# Mutating a nanobody against CbpM

The target is the chaperone modulatory protein CbpM from Rhodospirillales, or possibly one domain of it.

Target sequence: MDRNDMDQHGARWRTEEVLATCRRVSSAQLTVWVERHWLRPRHEGTGFVFSAADMARLELICDLREDLALDDEAMPVVLSLLDTVYGLRRRLRVLAEAIGDLPPEARYLLQDELRKREEKEE

Starting nanobody (VHH): QVQLQESGGGLVQAGGSLRLSCTTSGFTGFSVGVSWFRQAPGEEREFVGEIDLIDGFRRYADSVKGRFTISRDNAKNTFYLQMNSLKTEDTAVYYCARKGVLQPYGSSKGLDPWGQGTQVTVSS

In silico complex, binder last:
Amino acid sequence: MDRNDMDQHGARWRTEEVLATCRRVSSAQLTVWVERHWLRPRHEGTGFVFSAADMARLELICDLREDLALDDEAMPVVLSLLDTVYGLRRRLRVLAEAIGDLPPEARYLLQDELRKREEKEE
Amino acid sequence: QVQLQESGGGLVQAGGSLRLSCTTSGFTGFSVGVSWFRQAPGEEREFVGEIDLIDGFRRYADSVKGRFTISRDNAKNTFYLQMNSLKTEDTAVYYCARKGVLQPYGSSKGLDPWGQGTQVTVSS
């Protein structure tokens, strides 16, 4: 698995750096969003460290609020759906990799069975 | 408005390396990465690889896995495609496209905008 193999540990933001980089969020808002688990930075020492993925998620939350007018009640619903989709994508990737590791005979039988089941579903 | 510009293409010997750049402007929080595609003459566009910044995951087509690597320089709004151990089969025009949030992986469907492309030619 080569997930995050090009992400450097040096791409890290402390809270003050986050606030300087993203002018659309206040210190109070950032604190609330972390407490609500809308953002989930790593805890290191006495503070939080935000990854590149955390920064991308922060920018998305800001756009959802500002461009789509998502309120505080709708935000956790949308973020939960996002997390669910990404979780399902990850599980499918793992399954596809496992199937690809099967002997050819087993792989062909499984793929044929899956095709039959999808045809009945559709 | 989102714009992408590919660069870094050229002529290279088989076994060689080349680094393509995709310089972006106008990305928002809904623009969560880029997808790289390539197209040889007379063929359909083929997925090469993509990066999704939300989960940090990079995906590659089987034909390039282990040889190609996607990276980015956030300070320069630029994504890179490092191509190593190039083969004549890698000859194509290479494109980058914006990857929107929740965009299906490996799909060219609904991707917009595209860059103009950069030619990569691998000689034997």

Numbering runs sequentially along each chain, not by an antibody scheme. The target's site is mostly helical, combining nonpolar A56, L60, L64, L68, L82 and V85 with aromatic Y86, acidic D63 and D67, and basic R89 and R93.

All structures and outcomes here come from prediction, and none from an assay. Each variant mutates the baseline, meaning the best nanobody so far.

## 1. G29->Y + L102->E

Binder G29, in CDR1, makes a backbone hydrogen bond to target D63. Binder L102, in CDR3, rests against target L82, V85 and Y86, with a backbone hydrogen bond to R89. Predicted binding is weaker. No reliable pose emerges, but burying a carboxylate among nonpolar residues is a plausible cost.

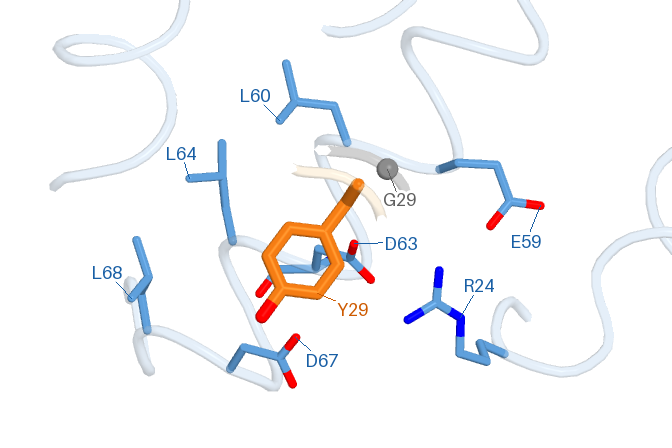
G29->Y overlaid on the baseline pose, with the old residue gray, the new one orange and target residues, including D63, blue. The close-ups each come from a single predicted structure, whose polar contacts are dashed; the text counts only contacts that most of the models share.

## 2. F57->Y + R58->T

In the binder's CDR2, F57 lies against target R3 and R93, while R58 forms a salt bridge with target D7. The pair is predicted to be harmless but brings no gain, so the baseline stays. The tyrosine keeps target R93 and the threonine has no lasting contact, suggesting that the salt bridge is dispensable.

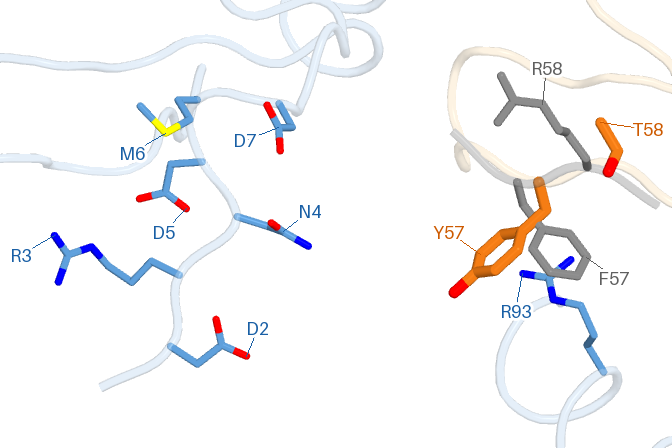
F57->Y + R58->T with target R3, D7 and R93.

## 3. D52->K + G56->N + R59->D

Within CDR2, D52 packs against and hydrogen-bonds to target Y86, G56 grazes target D7, and R59 sits near the similarly charged target R93. The variant ranks lower and cannot be placed confidently. Losing the hydrogen-bond acceptor at binder position 52 may outweigh any relief of charge repulsion.

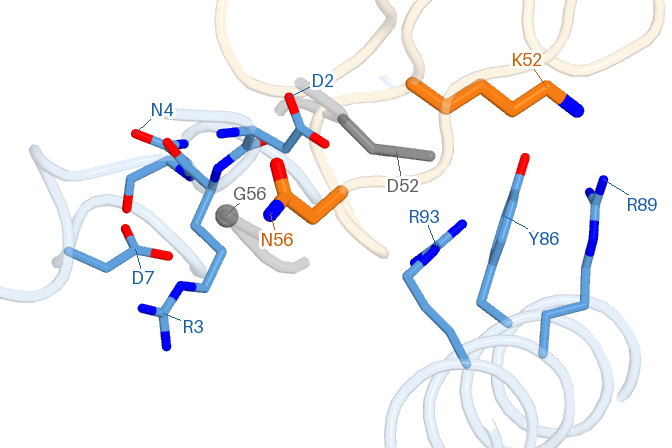
D52->K + G56->N with target D7, Y86 and R93.

## 4. G29->S + F30->L + F57->Y

Binder G29 bonds to target D63, and its neighbor F30 nestles against target L60, D63, L64 and L68. Binder F57 meets target R3 and R93. Together the mutations are predicted to be harmful. The pose is uncertain, though serine may restrict a backbone shape that glycine allows.

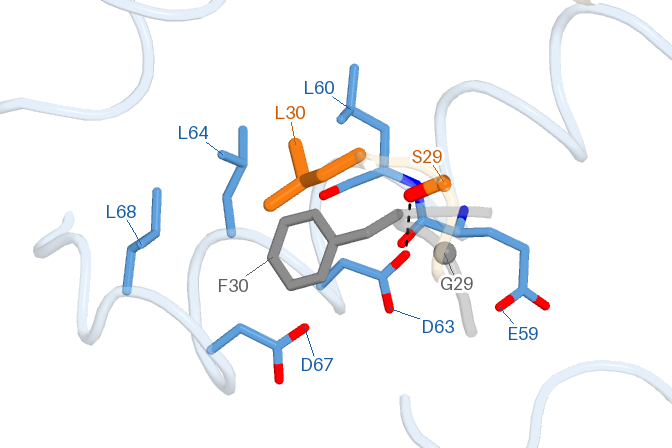
G29->S + F30->L with target L60, D63, L64 and L68.

## 5. G29->R + V32->M + R58->N

In CDR1, G29 holds its backbone bond to target D63 and V32 brushes target Y86. Binder R58 pairs with target D7. This combination ranks lower, with no dependable pose. Since variant 2 tolerates losing the arginine, added bulk in CDR1 is the likelier cause.

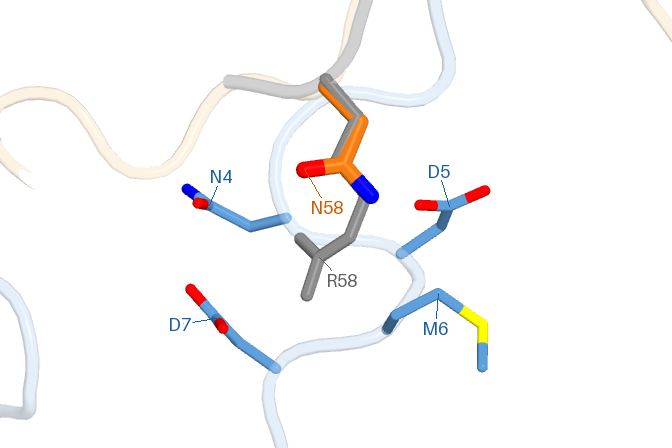
R58->N overlaid on the baseline pose, with target N4 through D7.

## 6. G29->H + D55->L

Binder G29 hydrogen-bonds to target D63, and D55 in CDR2 leans on target Y86. Predicted binding weakens, leaving the new contacts unresolved. Every replacement of this glycine has accompanied a loss, which suggests little tolerance for a side chain, although none is tested alone.

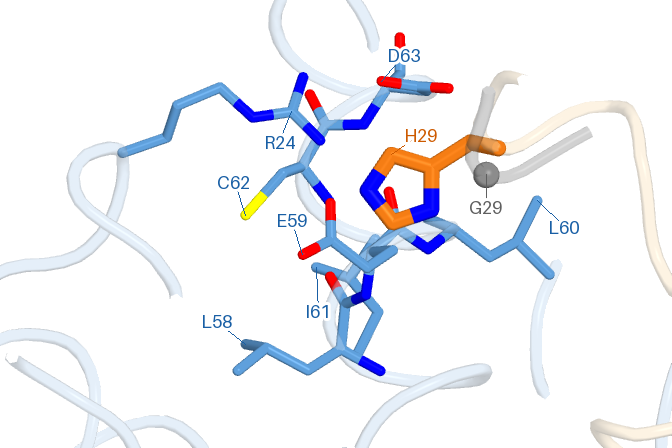
G29->H overlaid on the baseline pose, with target R24, E59 and D63.

## 7. T28->K + D52->F + R58->H

T28 in CDR1 skims target D63, binder D52 bonds to target Y86, and binder R58 bridges to target D7. The result ranks below the baseline and lacks a trustworthy pose. Phenylalanine cannot reproduce the aspartate's hydrogen bond, which may contribute.

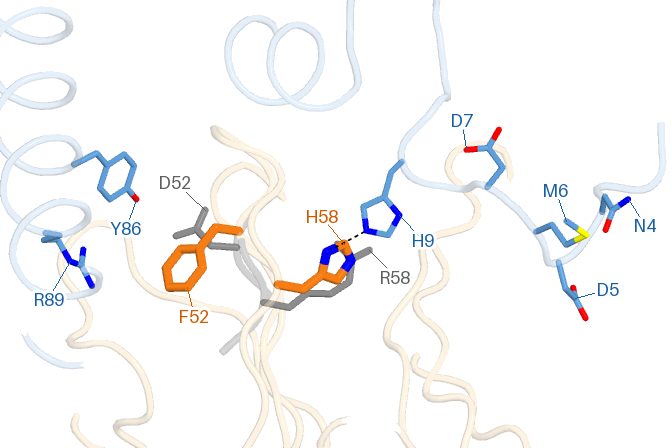
D52->F + R58->H with target D7, Y86 and R89.

## 8. R58->N + L102->R

Binder R58 pairs with target D7, while binder L102 covers target L82, V85 and Y86 and bonds to R89. These mutations are predicted to be harmful. No pose is convincing, but with either charge at binder position 102 accompanying a loss, the patch probably prefers a nonpolar partner.

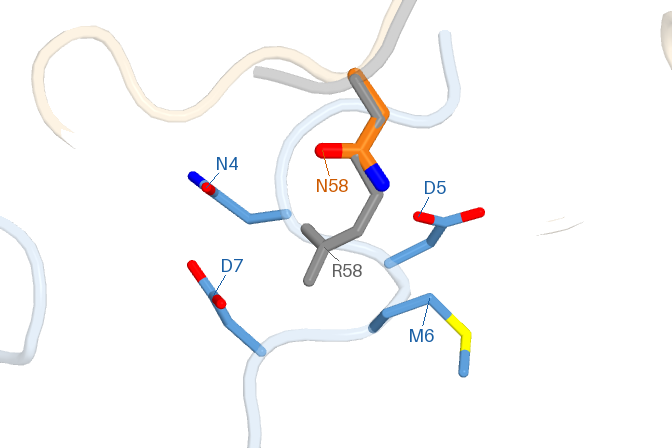
R58->N overlaid on the baseline pose, with target M6 and D7.

## 9. F30->H + F57->R + L102->Y

Binder F30 sits on the target's leucines around L64, binder F57 on target R3 and R93, and binder L102 on target L82, V85 and Y86. Predicted binding is weaker, and the placement is unclear. Adding polarity at both nonpolar patches, or positive charge beside target R93, could be responsible.

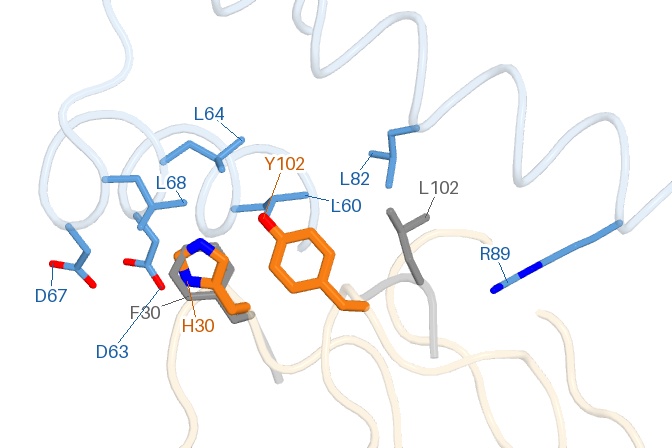
F30->H + L102->Y overlaid on the baseline pose, with target L60, L64, L82 and R89.

## 10. I54->L + F57->Y + V101->I

In CDR2, I54 contacts target A56 and Y86, and F57 contacts target R3 and R93. V101 in CDR3 only just reaches target L60 and L82. Predicted binding is far stronger, and this variant becomes the baseline.

Binder L54 keeps the earlier contacts and adds target R57 and L60. Binder I101 settles against target L60 and L82, binder Y57 retains target R93, and binder L102 loses target Y86. Leucine branches farther from the backbone than isoleucine and may fit this helical surface better, though the gain belongs to the three mutations together.

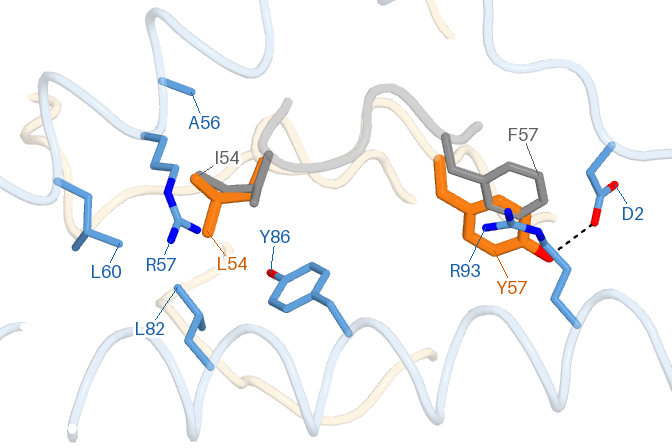
I54->L + F57->Y with target A56, R57, L60, Y86 and R93.

## 11. L54->W + G56->T + P104->D

Binder L54 lies among target A56, R57, L60 and Y86. Binder G56 now has no stable contact, and P104 in CDR3 grazes target R89. The variant ranks far lower, without a reliable pose. Tryptophan may be too large for the space leucine fills, and replacing glycine and proline could reshape both loops.

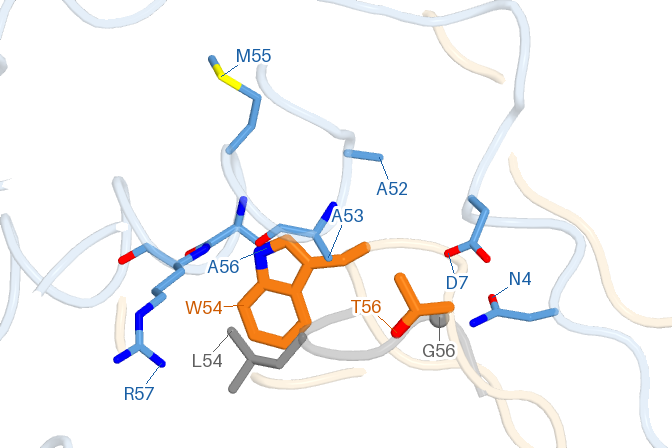
L54->W + G56->T overlaid on the baseline pose, with target D7, A53, A56 and R57.

## 12. F30->L + S31->A + K109->Q

Binder F30 touches target L60, D63, L64 and L68, whereas S31 in CDR1 and K109 in CDR3 have no regular partner. Predicted binding is about unchanged, and the baseline stands. Leucine reaches the same residues, while the backbone bond of binder G29 moves from target D63 to D67. An aromatic ring appears optional here.

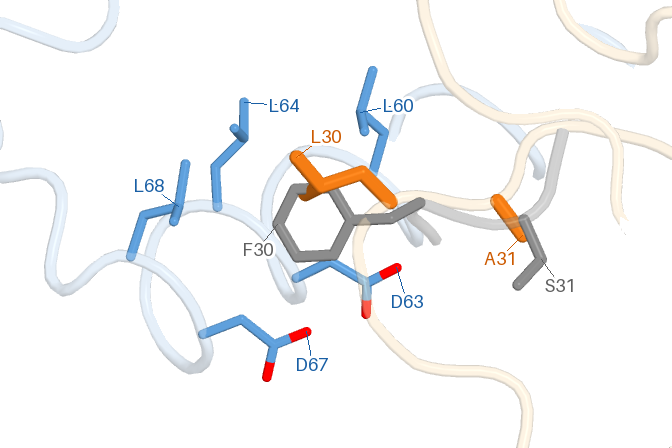
F30->L + S31->A with target L60, L64, D67 and L68.

## 13. D52->K + D55->F + R58->M

Binder D52 and D55 both press against target Y86, the former with a hydrogen bond. Binder R58 has no persistent contact in this baseline. The set is predicted to be very harmful. The contacts are unresolved, but removing two acids and adding lysine plausibly suits the target's basic R89 and R93 region poorly.

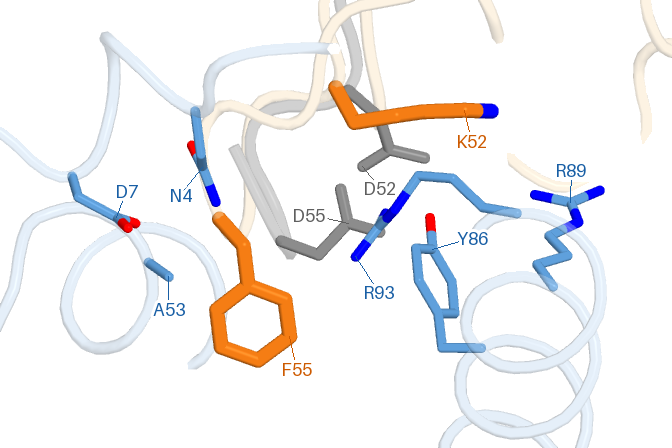
D52->K + D55->F overlaid on the baseline pose, with target Y86, R89 and R93.

## 14. F30->M + I51->T + L53->V

Binder F30 covers the target's leucine patch. In CDR2, I51 makes no consistent contact and L53 lightly meets target A53 and A56. Predicted binding is far weaker. With no credible pose, contacts do not explain the drop, though the smaller CDR2 residues might support their loop less well.

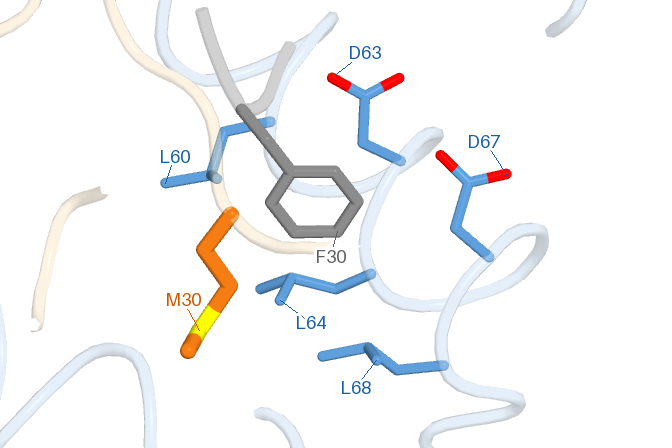
F30->M with target L60, D63, L64 and L68.

## 15. T28->S + F30->L

Binder T28 brushes target D63, and binder F30 spans target L60, D63, L64 and L68. The variant ranks about level and is not carried forward. Serine grazes target D63 and D67, leucine packs against only target L64 and L68, and binder G29 loses its bond to target D63. That particular bond seems not to be essential.

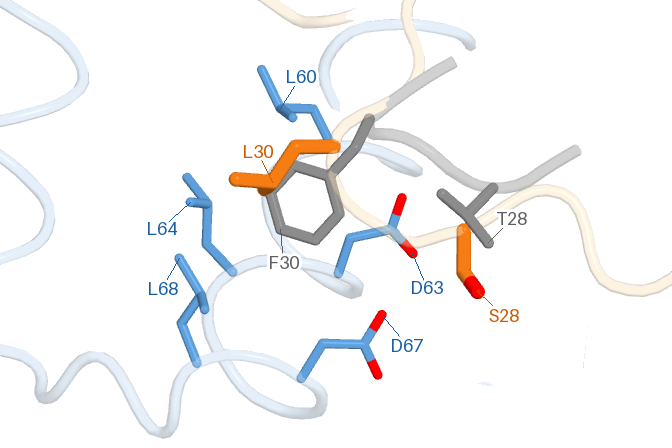
T28->S + F30->L with target D63, L64, D67 and L68.

## 16. D52->W + Q103->D

Binder D52 hydrogen-bonds to target Y86, and Q103 in CDR3 has a backbone bond to target R89. This pair ranks far lower and yields no clear pose. Like lysine and phenylalanine before it, tryptophan replaces a small acceptor with a larger side chain, a possible shared cause.

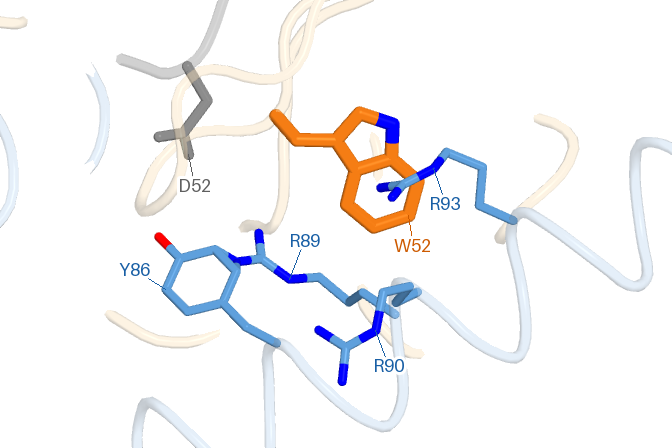
D52->W with target Y86, R89, R90 and R93.

## 17. T28->G + I101->V

Binder T28 makes slight contact with target D63, and binder I101 rests on target L60 and L82. The pair is predicted to be helpful and becomes the baseline.

The glycine grazes target R24 and D63, and the restored valine packs against target L60 alone. Binder F30 takes over from G29 in the backbone bond to target D63 and adds contact with target D67, while binder L102 regains target Y86. A more flexible CDR1 may settle better, or valine may leave its neighbor more room; this variant cannot separate the two.

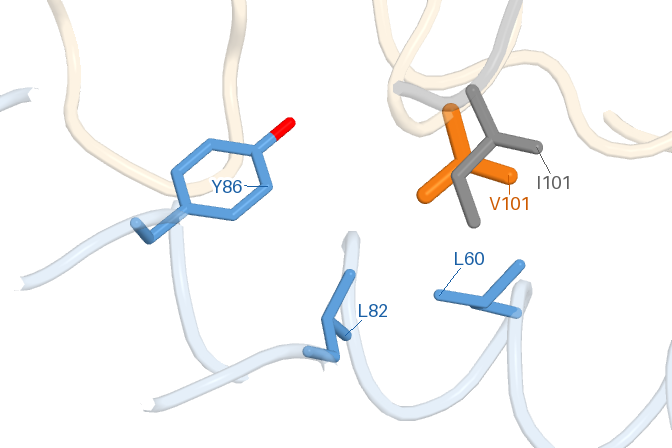
I101->V with target L60, L82 and Y86.

## The resulting design

Variant 17 is the best overall and ranks far above the start, from which it differs by T28->G + I54->L + F57->Y. Its predicted interface is moderately confident.

Final nanobody: QVQLQESGGGLVQAGGSLRLSCTTSGFGGFSVGVSWFRQAPGEEREFVGEIDLLDGYRRYADSVKGRFTISRDNAKNTFYLQMNSLKTEDTAVYYCARKGVLQPYGSSKGLDPWGQGTQVTVSS

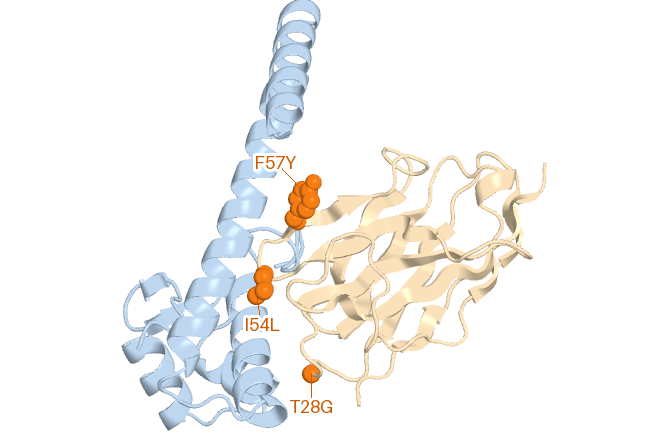
The final complex, with the target pale blue, the binder pale orange and side chains that differ from the start as orange spheres.

## What the predictions favor

The predictions favor well-fitted nonpolar side chains from all three binder loops. Position 30 covers target L60, L64 and L68 with phenylalanine, and leucine is tolerated. Leucine at binder position 102 covers target L82, V85 and Y86, and valine suffices at 101. Leucine at binder position 54 meets target A56, R57 and Y86. Although never isolated, it is the likeliest source of the large gain, since F57->Y also appears in a neutral variant and V101->I is later reversed.

Around this core, the favored binder keeps small acids: D52 hydrogen-bonds to target Y86, and D55 forms a salt bridge with target R93, against which binder Y57 also packs. Glycines at binder positions 28 and 29 may help the CDR1 backbone approach target D63, while binder F27 rests on target E59.

The combinations that rank lower suggest avoiding a side chain at binder position 29, bulky or basic residues at 52, tryptophan at 54, and charged or polar residues at 102. Each warning is inferred from mutations made together.